# A nanobody against a helix-turn-helix protein

The target was a sigma factor-like helix-turn-helix DNA-binding protein from Bacillus cereus.

Target sequence, possibly a single domain: MLSIDTGNEETEKILDQLKKKLTFKKEQLQQLVDLVSNFKNLEQQILKLKYIDGMTLEGIGTKLNYSTHYIKVKHAEIMRRIKFAERLKVRG

Starting nanobody, numbered sequentially like the target: QVQLQESGGGLVQPGGSLRLSCAASGSTFTINYAGWYRQAPGKQREPVAISYYNGNTLYAEPVKGRFTISRDNAQNKVYLQMNSLKPEDTAVYYCWLNVEGRPEESWGQGTQVTVSS

Modelled complex:
Amino acid sequence: MLSIDTGNEETEKILDQLKKKLTFKKEQLQQLVDLVSNFKNLEQQILKLKYIDGMTLEGIGTKLNYSTHYIKVKHAEIMRRIKFAERLKVRG
Amino acid sequence: QVQLQESGGGLVQPGGSLRLSCAASGSTFTINYAGWYRQAPGKQREPVAISYYNGNTLYAEPVKGRFTISRDNAQNKVYLQMNSLKPEDTAVYYCWLNVEGRPEESWGQGTQVTVSS
């Protein structure tokens, strides 16, 4: 006997919403991975250290043996290219 | 400082073709990445295409299959081949690029493309 009828329809709605969110996140993540693969190795390292490892730009400079200023400039340049590529896909 | 000059714009009928050129002047440099924007009357400037350092390209959906970005590193030129032009491609087209060792992108003044019968 099915004793969970009252929650079954709500549970299926919740699962459907999660599936949509996960699919959307997968698509965005794959687009970002494809985009970053077109960047130079140093630029990919900066992105990983900042957004995956959670480092500050100052800390990245210390770790990679670059000045904080240089890392800040490179980070700003990287972000402009990411914004450009995102606008290409949105305007599609 | 790198200076950019676009050329190749003009008036063309629907279905026609144009080839835009962007000449980058200055001392010896290496183009890191380059791209094209366009701005139609009454609209915001929108990206059209980019060529990355590794030769990979990305295009806006409305121009895929019709436009091709390319470059000649020996002559420091960036091109946009535009085929099968439509009235909605009417805009001022701006070249932009970044050279290795420079923090900012350089921009051209734009060239007008008009697609009309």

All structures and binding outcomes here were computer predictions, not measurements.

## The binder's aromatic side chains and CDR3 acids

Introducing Y53N and W96F into the starting binder sharply decreased its predicted affinity. Y53 in CDR2 had lain against target N38, F39 and K40, and W96 in CDR3 against target F84. The mutant could not be placed reliably on the target. Both replacements offered less packing surface, but either might have been responsible. The starting design remained the incumbent, the best so far and the parent of each new mutant.

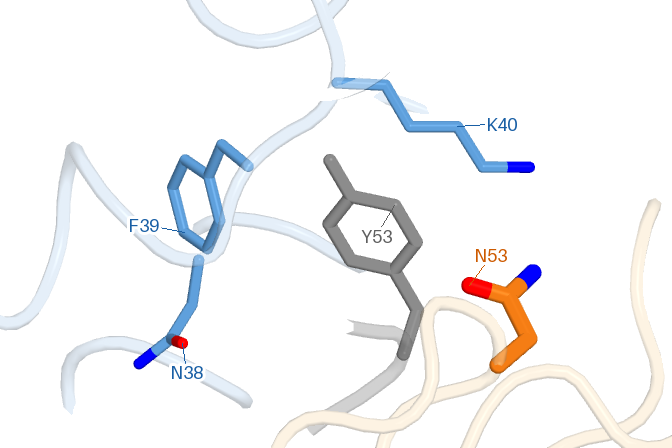
Y53N beside target N38, F39 and K40, with the old side chain gray, the new one orange and target residues blue. Only one of the repeated predictions is pictured each time, with dashes for its possible hydrogen bonds; the text goes by what most predictions agree on, which may be fewer bonds.

The predicted binding verdict for Y33R was much worse. Y33, in CDR1, had hydrogen-bonded to target E77 and packed against E77 and R81. No dependable pose emerged with arginine. It could in principle have paired with E77, but it lacked the ring and probably brought positive charge close to R81.

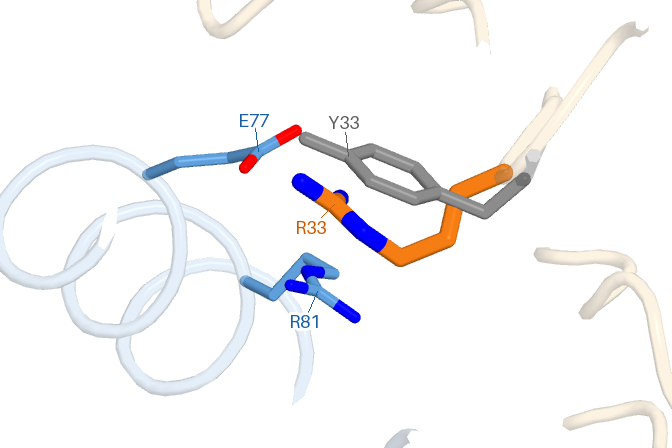
Y33R overlaid on the incumbent's pose, with target E77 and R81.

When Y53E, E104Q and E105W were tried together, modelled binding dropped steeply, and the binder's position became uncertain. Besides removing the Y53 ring, this mutant neutralized two CDR3 acids. E104 had only grazed target R80, whereas E105 had formed a salt bridge with it that tryptophan could not reproduce. The three effects could not be separated.

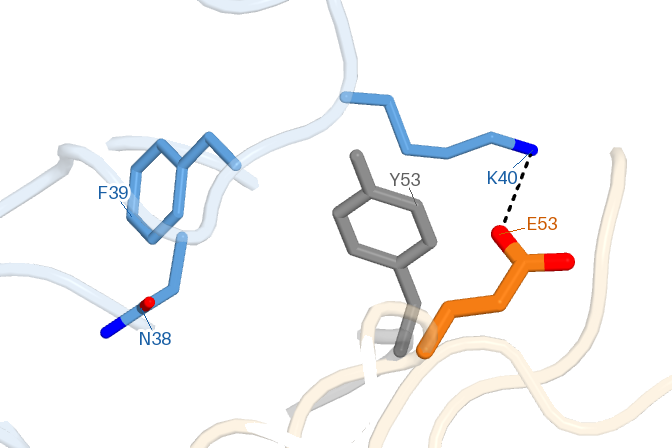
Y53E with target N38, F39 and K40.

Introducing Y33D greatly decreased predicted affinity and left no trustworthy complex. Aspartate might have complemented target R81, but it was much shorter than tyrosine and would likely have repelled E77, the former hydrogen-bond partner. With both charges now disfavored, the site seemed to need something of tyrosine itself.

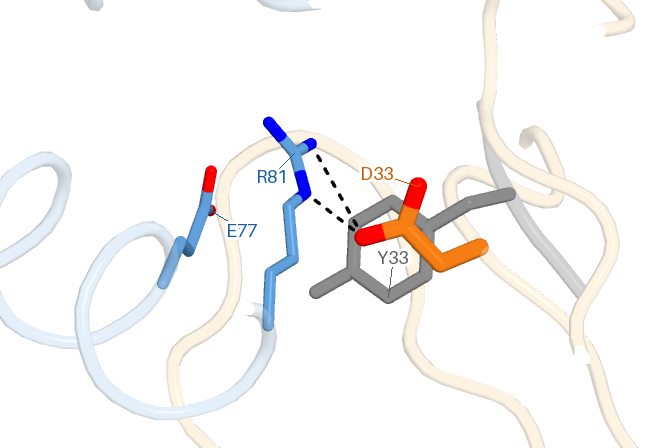
Y33D near target E77 and R81.

For Y33F with Y53R, the computed verdict was far worse binding, with no settled pose. Phenylalanine kept the ring at binder position 33 but lacked the hydroxyl for bonding to target E77. Arginine at 53 put a positive charge where a ring had rested on target K40. Either change offered a plausible explanation.

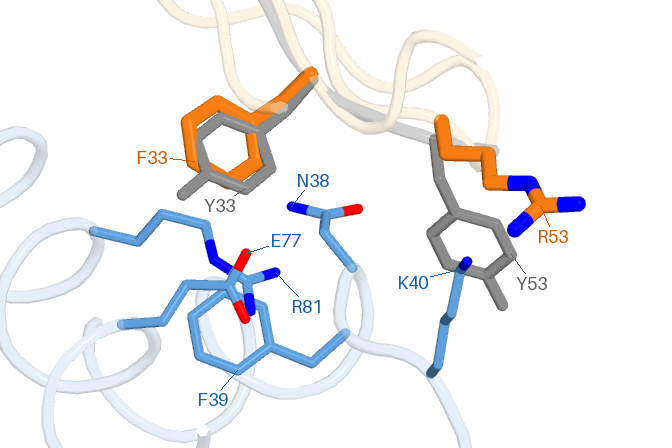
Y53R and Y33F overlaid on the incumbent's pose, with target N38, F39, K40, E77 and R81.

With Y33L and Y53D, predicted binding fell a long way. Leucine preserved some greasy bulk but could not hydrogen-bond to target E77. Aspartate offered a charge complementary to target K40, but little surface for N38 and F39. The model found no convincing arrangement for the pair of changes.

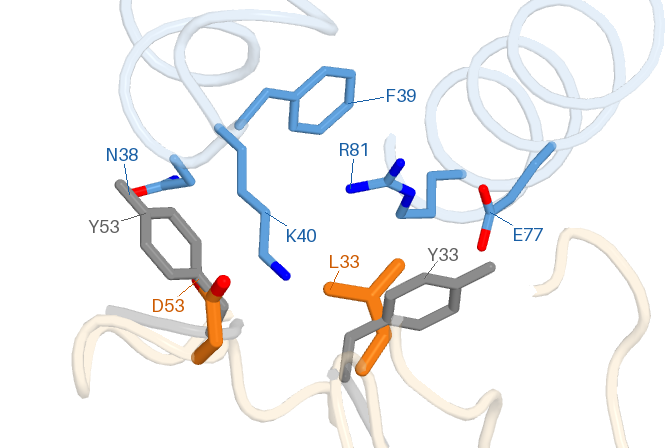
Y33L and Y53D overlaid on the incumbent's pose, with target N38, F39, K40, E77 and R81.

Introducing Y33K alone strongly decreased expected affinity, again without a reliable pose. Lysine had the length and charge to meet target E77, but its flexible chain was presumably a poor substitute for a flat ring against R81.

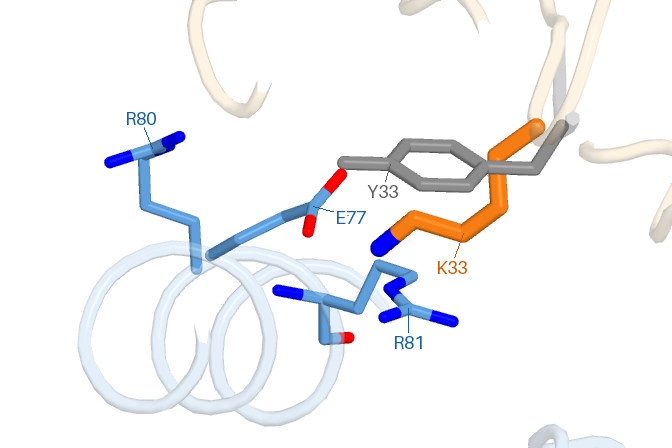
Y33K overlaid on the incumbent's pose, with target E77, R80 and R81.

The predicted verdict on E100I with E105D was much weaker binding. These CDR3 glutamates had made salt bridges to target K40 and R80, respectively. Isoleucine removed the first charge, while aspartate kept the second on a shorter arm. The complex was too uncertain to show which mattered, and the starting design was still the incumbent.

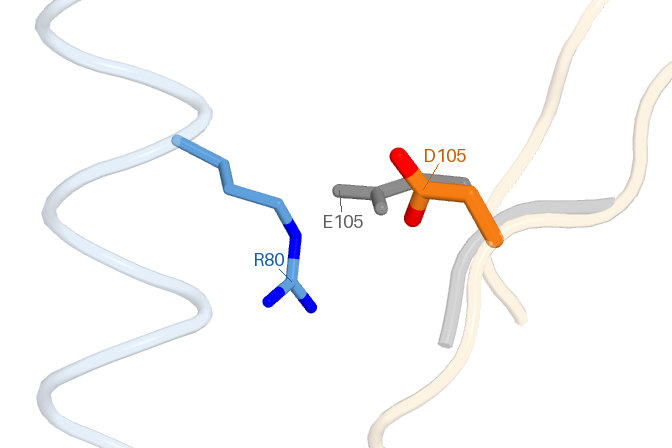
E105D overlaid on the incumbent's pose, with target R80.

## Binder positions facing target E77, R80 and R81

When N98D was tried in CDR3, modelled binding rose. Asparagine had hydrogen-bonded to target E77; aspartate instead formed a salt bridge with R81, despite lying near the like charges of E43 and E77. Binder Y33 also gained packing on target F39 and hydrogen bonds to E43 and the K40 backbone, while binder Y53 lost touch with N38. The new charge pair and the better-connected Y33 apparently outweighed the repulsion. This mutant became the incumbent.

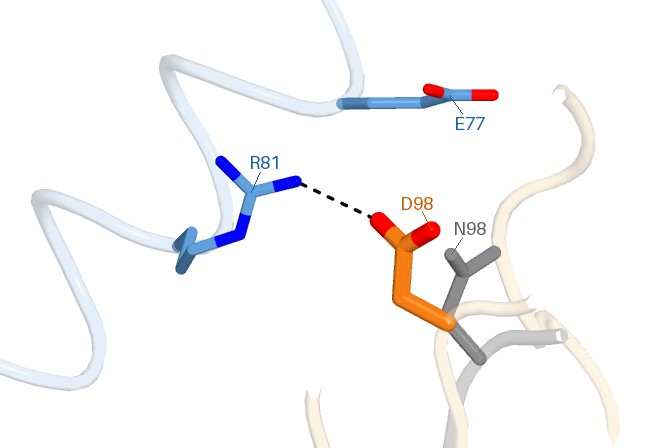
N98D with target E77 and R81.

Introducing Y33K into this new background greatly decreased predicted affinity, and no credible pose remained. The tyrosine had by now been packing against target F39, E43 and R81 while making two hydrogen bonds. Lysine probably could not combine those roles, even with acidic E43 available as a partner.

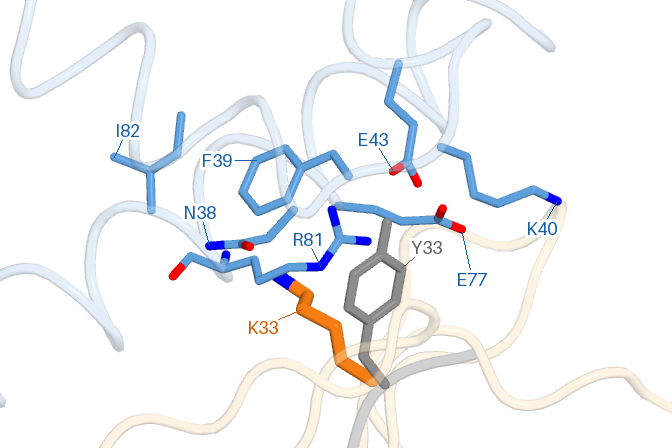
Y33K overlaid on the incumbent's pose, with target residues including F39, K40, E43 and R81.

For Y59L, R102K and E105S together, the computed verdict was improved binding. Binder position 59 in CDR2 only brushed target L88 before and after, and position 102 in CDR3 traded a glancing contact with E77 for one with K74. The clearest change was at 105, where the salt bridge to target R80 gave way to hydrogen bonds with R80 and E77.

Elsewhere, binder N32, P103 and E104 gained packing on target K40, Y70 and V73, respectively, while binder Y52 lost contact with L35. A small, neutral serine may have let the loop settle closer, although no mutant isolated it. All three mutations passed into the new incumbent.

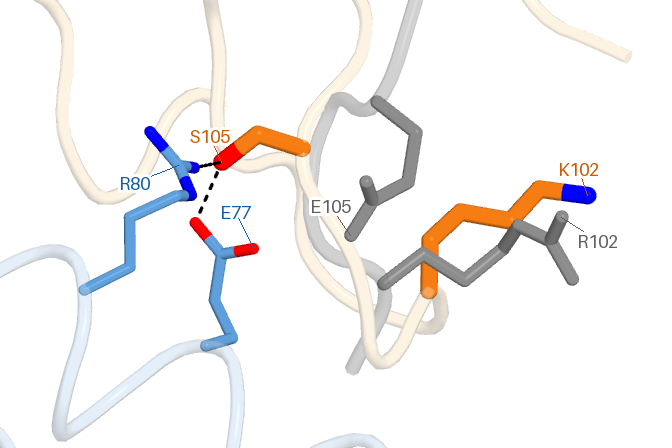
E105S and R102K with target E77 and R80, the old binder overlaid on the new pose.

## CDR1 and CDR2 beside target N38 and K40

With N32R in CDR1, predicted binding dropped sharply and the binder could not be positioned with confidence. The asparagine had rested against target K40. Arginine would have put a longer, positively charged side chain beside that lysine, so crowding and repulsion were both possible causes.

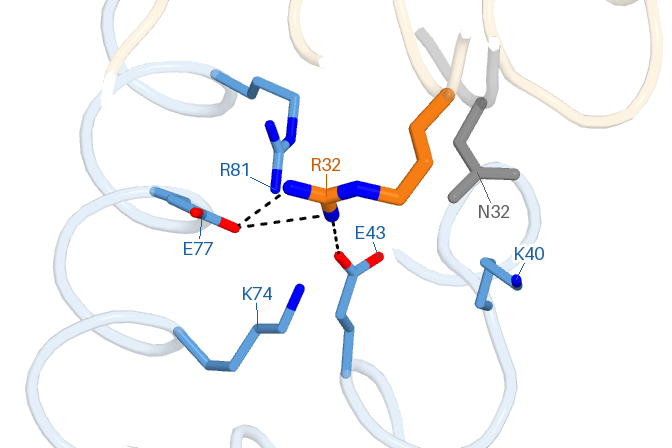
N32R with target K40, E43, K74, E77 and R81.

Introducing N32T decreased predicted affinity, though less severely. Threonine made no lasting contact with the target, so the packing on K40 disappeared. Binder P103 and E104 also lost their contacts with target Y70 and V73. Since even a small neutral replacement fared worse, asparagine may have helped to seat the neighboring loops.

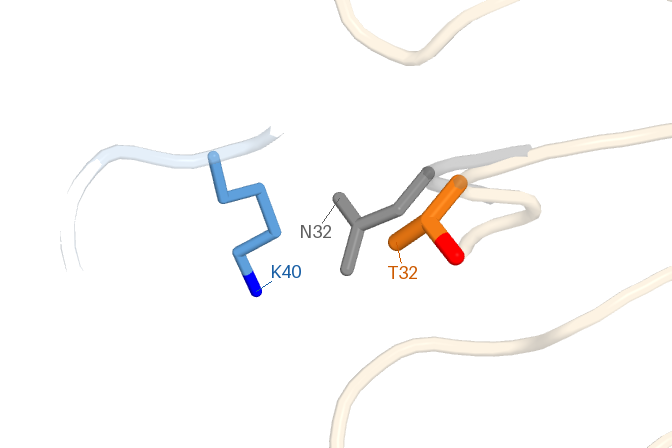
N32T with target K40.

The modelled verdict for N32T with N54H was far worse binding, with no well-defined complex. N54 in CDR2 had both packed against and hydrogen-bonded to target N38. Because N32T alone had cost less, the histidine probably added to the damage, perhaps because its ring could not match the amide's geometry. The incumbent kept both asparagines.

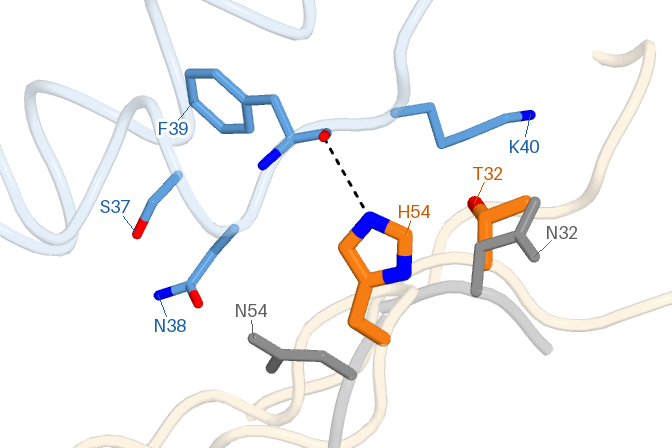
N54H and N32T with target S37, N38, F39 and K40.

## Binder positions 52 and 98 and their surroundings

When Y52F and D98E were tried together, predicted binding rose. In CDR2, phenylalanine kept the packing on target N38 and F39 and added L35, a hydrophobic neighbor suited to a ring without a hydroxyl. In CDR3, the longer glutamate formed salt bridges with both R80 and R81 of the target, though it remained near E43 and E77.

Binder N32, N56 and E104 lost packing on target K40, N38 and V73, respectively, so those contacts were evidently dispensable here. Neither mutation could be credited alone, and both entered the new incumbent.

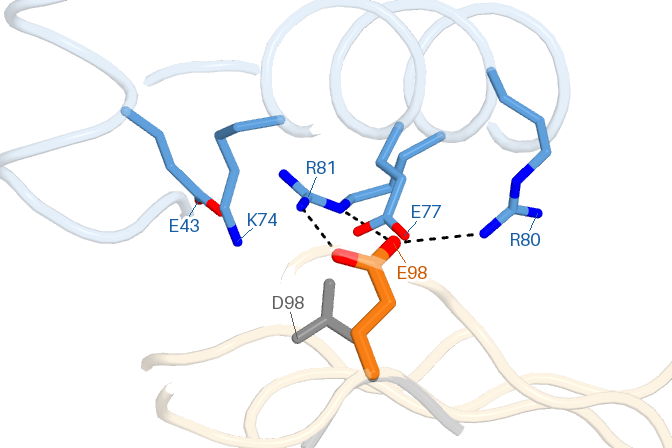
D98E with target E43, K74, E77, R80 and R81.

Introducing Y53W and L58W into CDR2 greatly decreased computed affinity. W53 kept contact with target K40 and hydrogen-bonded to the N38 backbone, but no longer packed on F39. Where L58 had touched target K89, W58 reached Q31, D34, L35, A85 and L88 and bonded to the Q31 backbone.

The binder shifted, however. Its framework R45 lost a backbone hydrogen bond to target R87, and its P47 came away from R87 and L88. The bulkier rings seemed to gain local contacts at the expense of the overall fit.

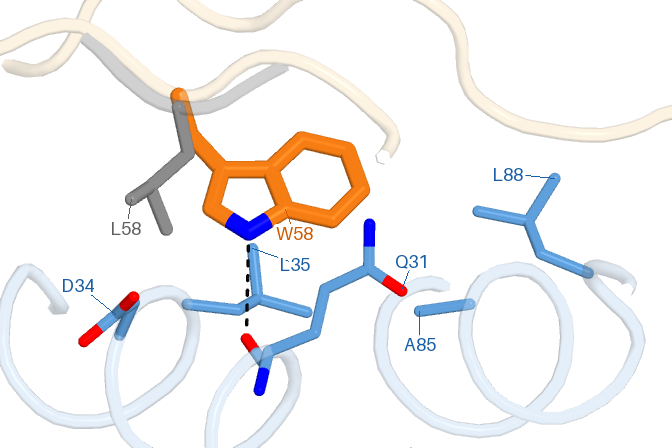
L58W with target Q31, D34, L35, A85 and L88, the old binder overlaid on the new pose.

For F52T, L59A and E104P, the predicted verdict was much weaker binding, without a dependable pose. Threonine removed the ring that had covered target L35, N38 and F39. Proline, which restricts the backbone and lacks an amide hydrogen, may have disturbed the main-chain hydrogen bond from binder E104 to target E77. L59 had scarcely reached target L88, making it a less obvious suspect, but none was tested alone.

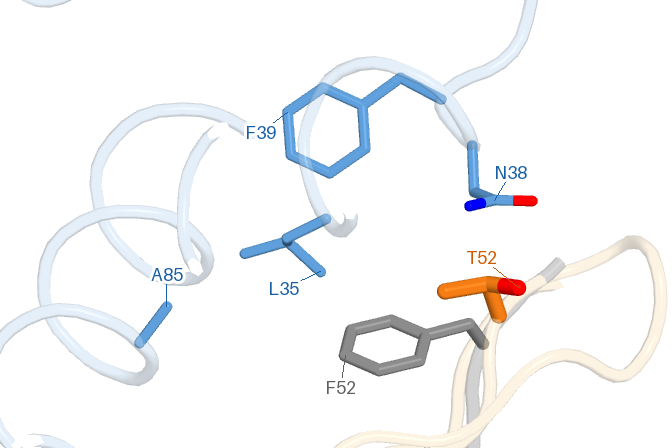
F52T with target L35, N38, F39 and A85.

With Y33F, F52L and K102S, modelled binding fell steeply and the binder's placement became unreliable. Phenylalanine at 33 lacked the hydroxyl for bonding to target E43 and the K40 backbone. Leucine at 52 offered less surface to target L35, N38 and F39, while K102 had made only marginal contact with target E77. The contacts pointed toward the first two mutations without proving either responsible.

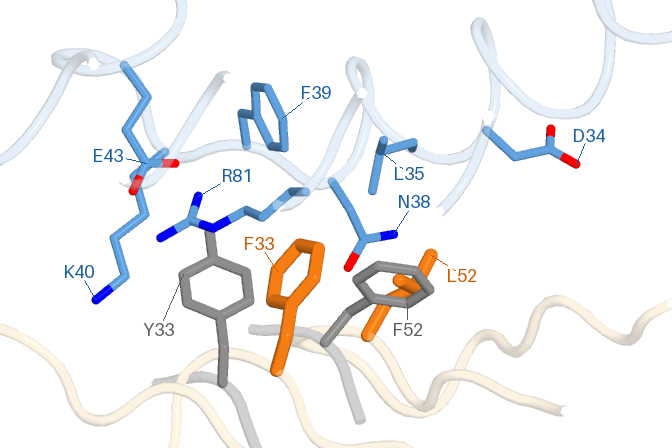
Y33F and F52L with target residues including L35, N38, F39, K40, E43 and R81.

## The interface as a whole

The best design carried Y52F, Y59L, N98E (by way of N98D), R102K and E105S. It was predicted to bind far better than the starting nanobody, with a confidently modelled interface.

Its sequence was: QVQLQESGGGLVQPGGSLRLSCAASGSTFTINYAGWYRQAPGKQREPVAISFYNGNTLLAEPVKGRFTISRDNAQNKVYLQMNSLKPEDTAVYYCWLEVEGKPESSWGQGTQVTVSS

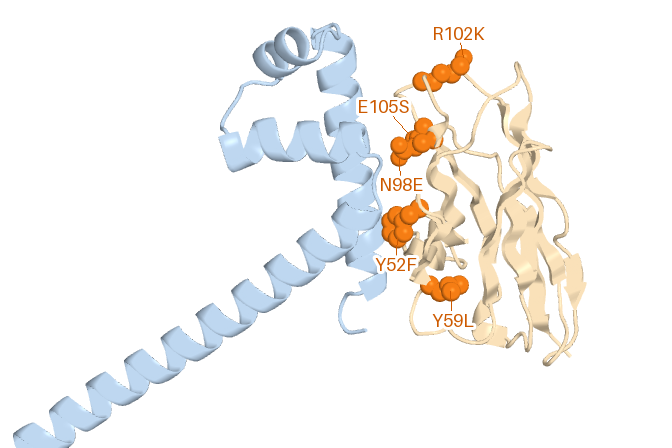
The final complex, with the target pale blue, the binder pale orange and side chains that differ from the start shown as orange spheres.

The predictions favored tyrosine at binder position 33, where a ring could pack against target F39, E43 and R81 and a hydroxyl could form hydrogen bonds. They also favored an acid at binder 98, with glutamate reaching both target R80 and R81. Binder E100 paired with target K40, while a small polar serine at 105 sufficed to bond to R80.

Around target L35 to K40, the favored binders had aromatic rings at 52 and 53 and asparagines at 54 and 56 that hydrogen-bonded to N38. Asparagine was also preferred at 32. Binder Y37, P47, I50 and W96 surrounded target F84 with hydrophobic surface, although this patch was scarcely probed.

The clearest changes to avoid were charged residues at binder position 33 and arginine or threonine at 32. On weaker evidence from combined mutations, the predictions also disfavored losing the hydroxyl at 33 or the rings at 52 and 53, replacing N54, and putting tryptophans at 53 and 58 together.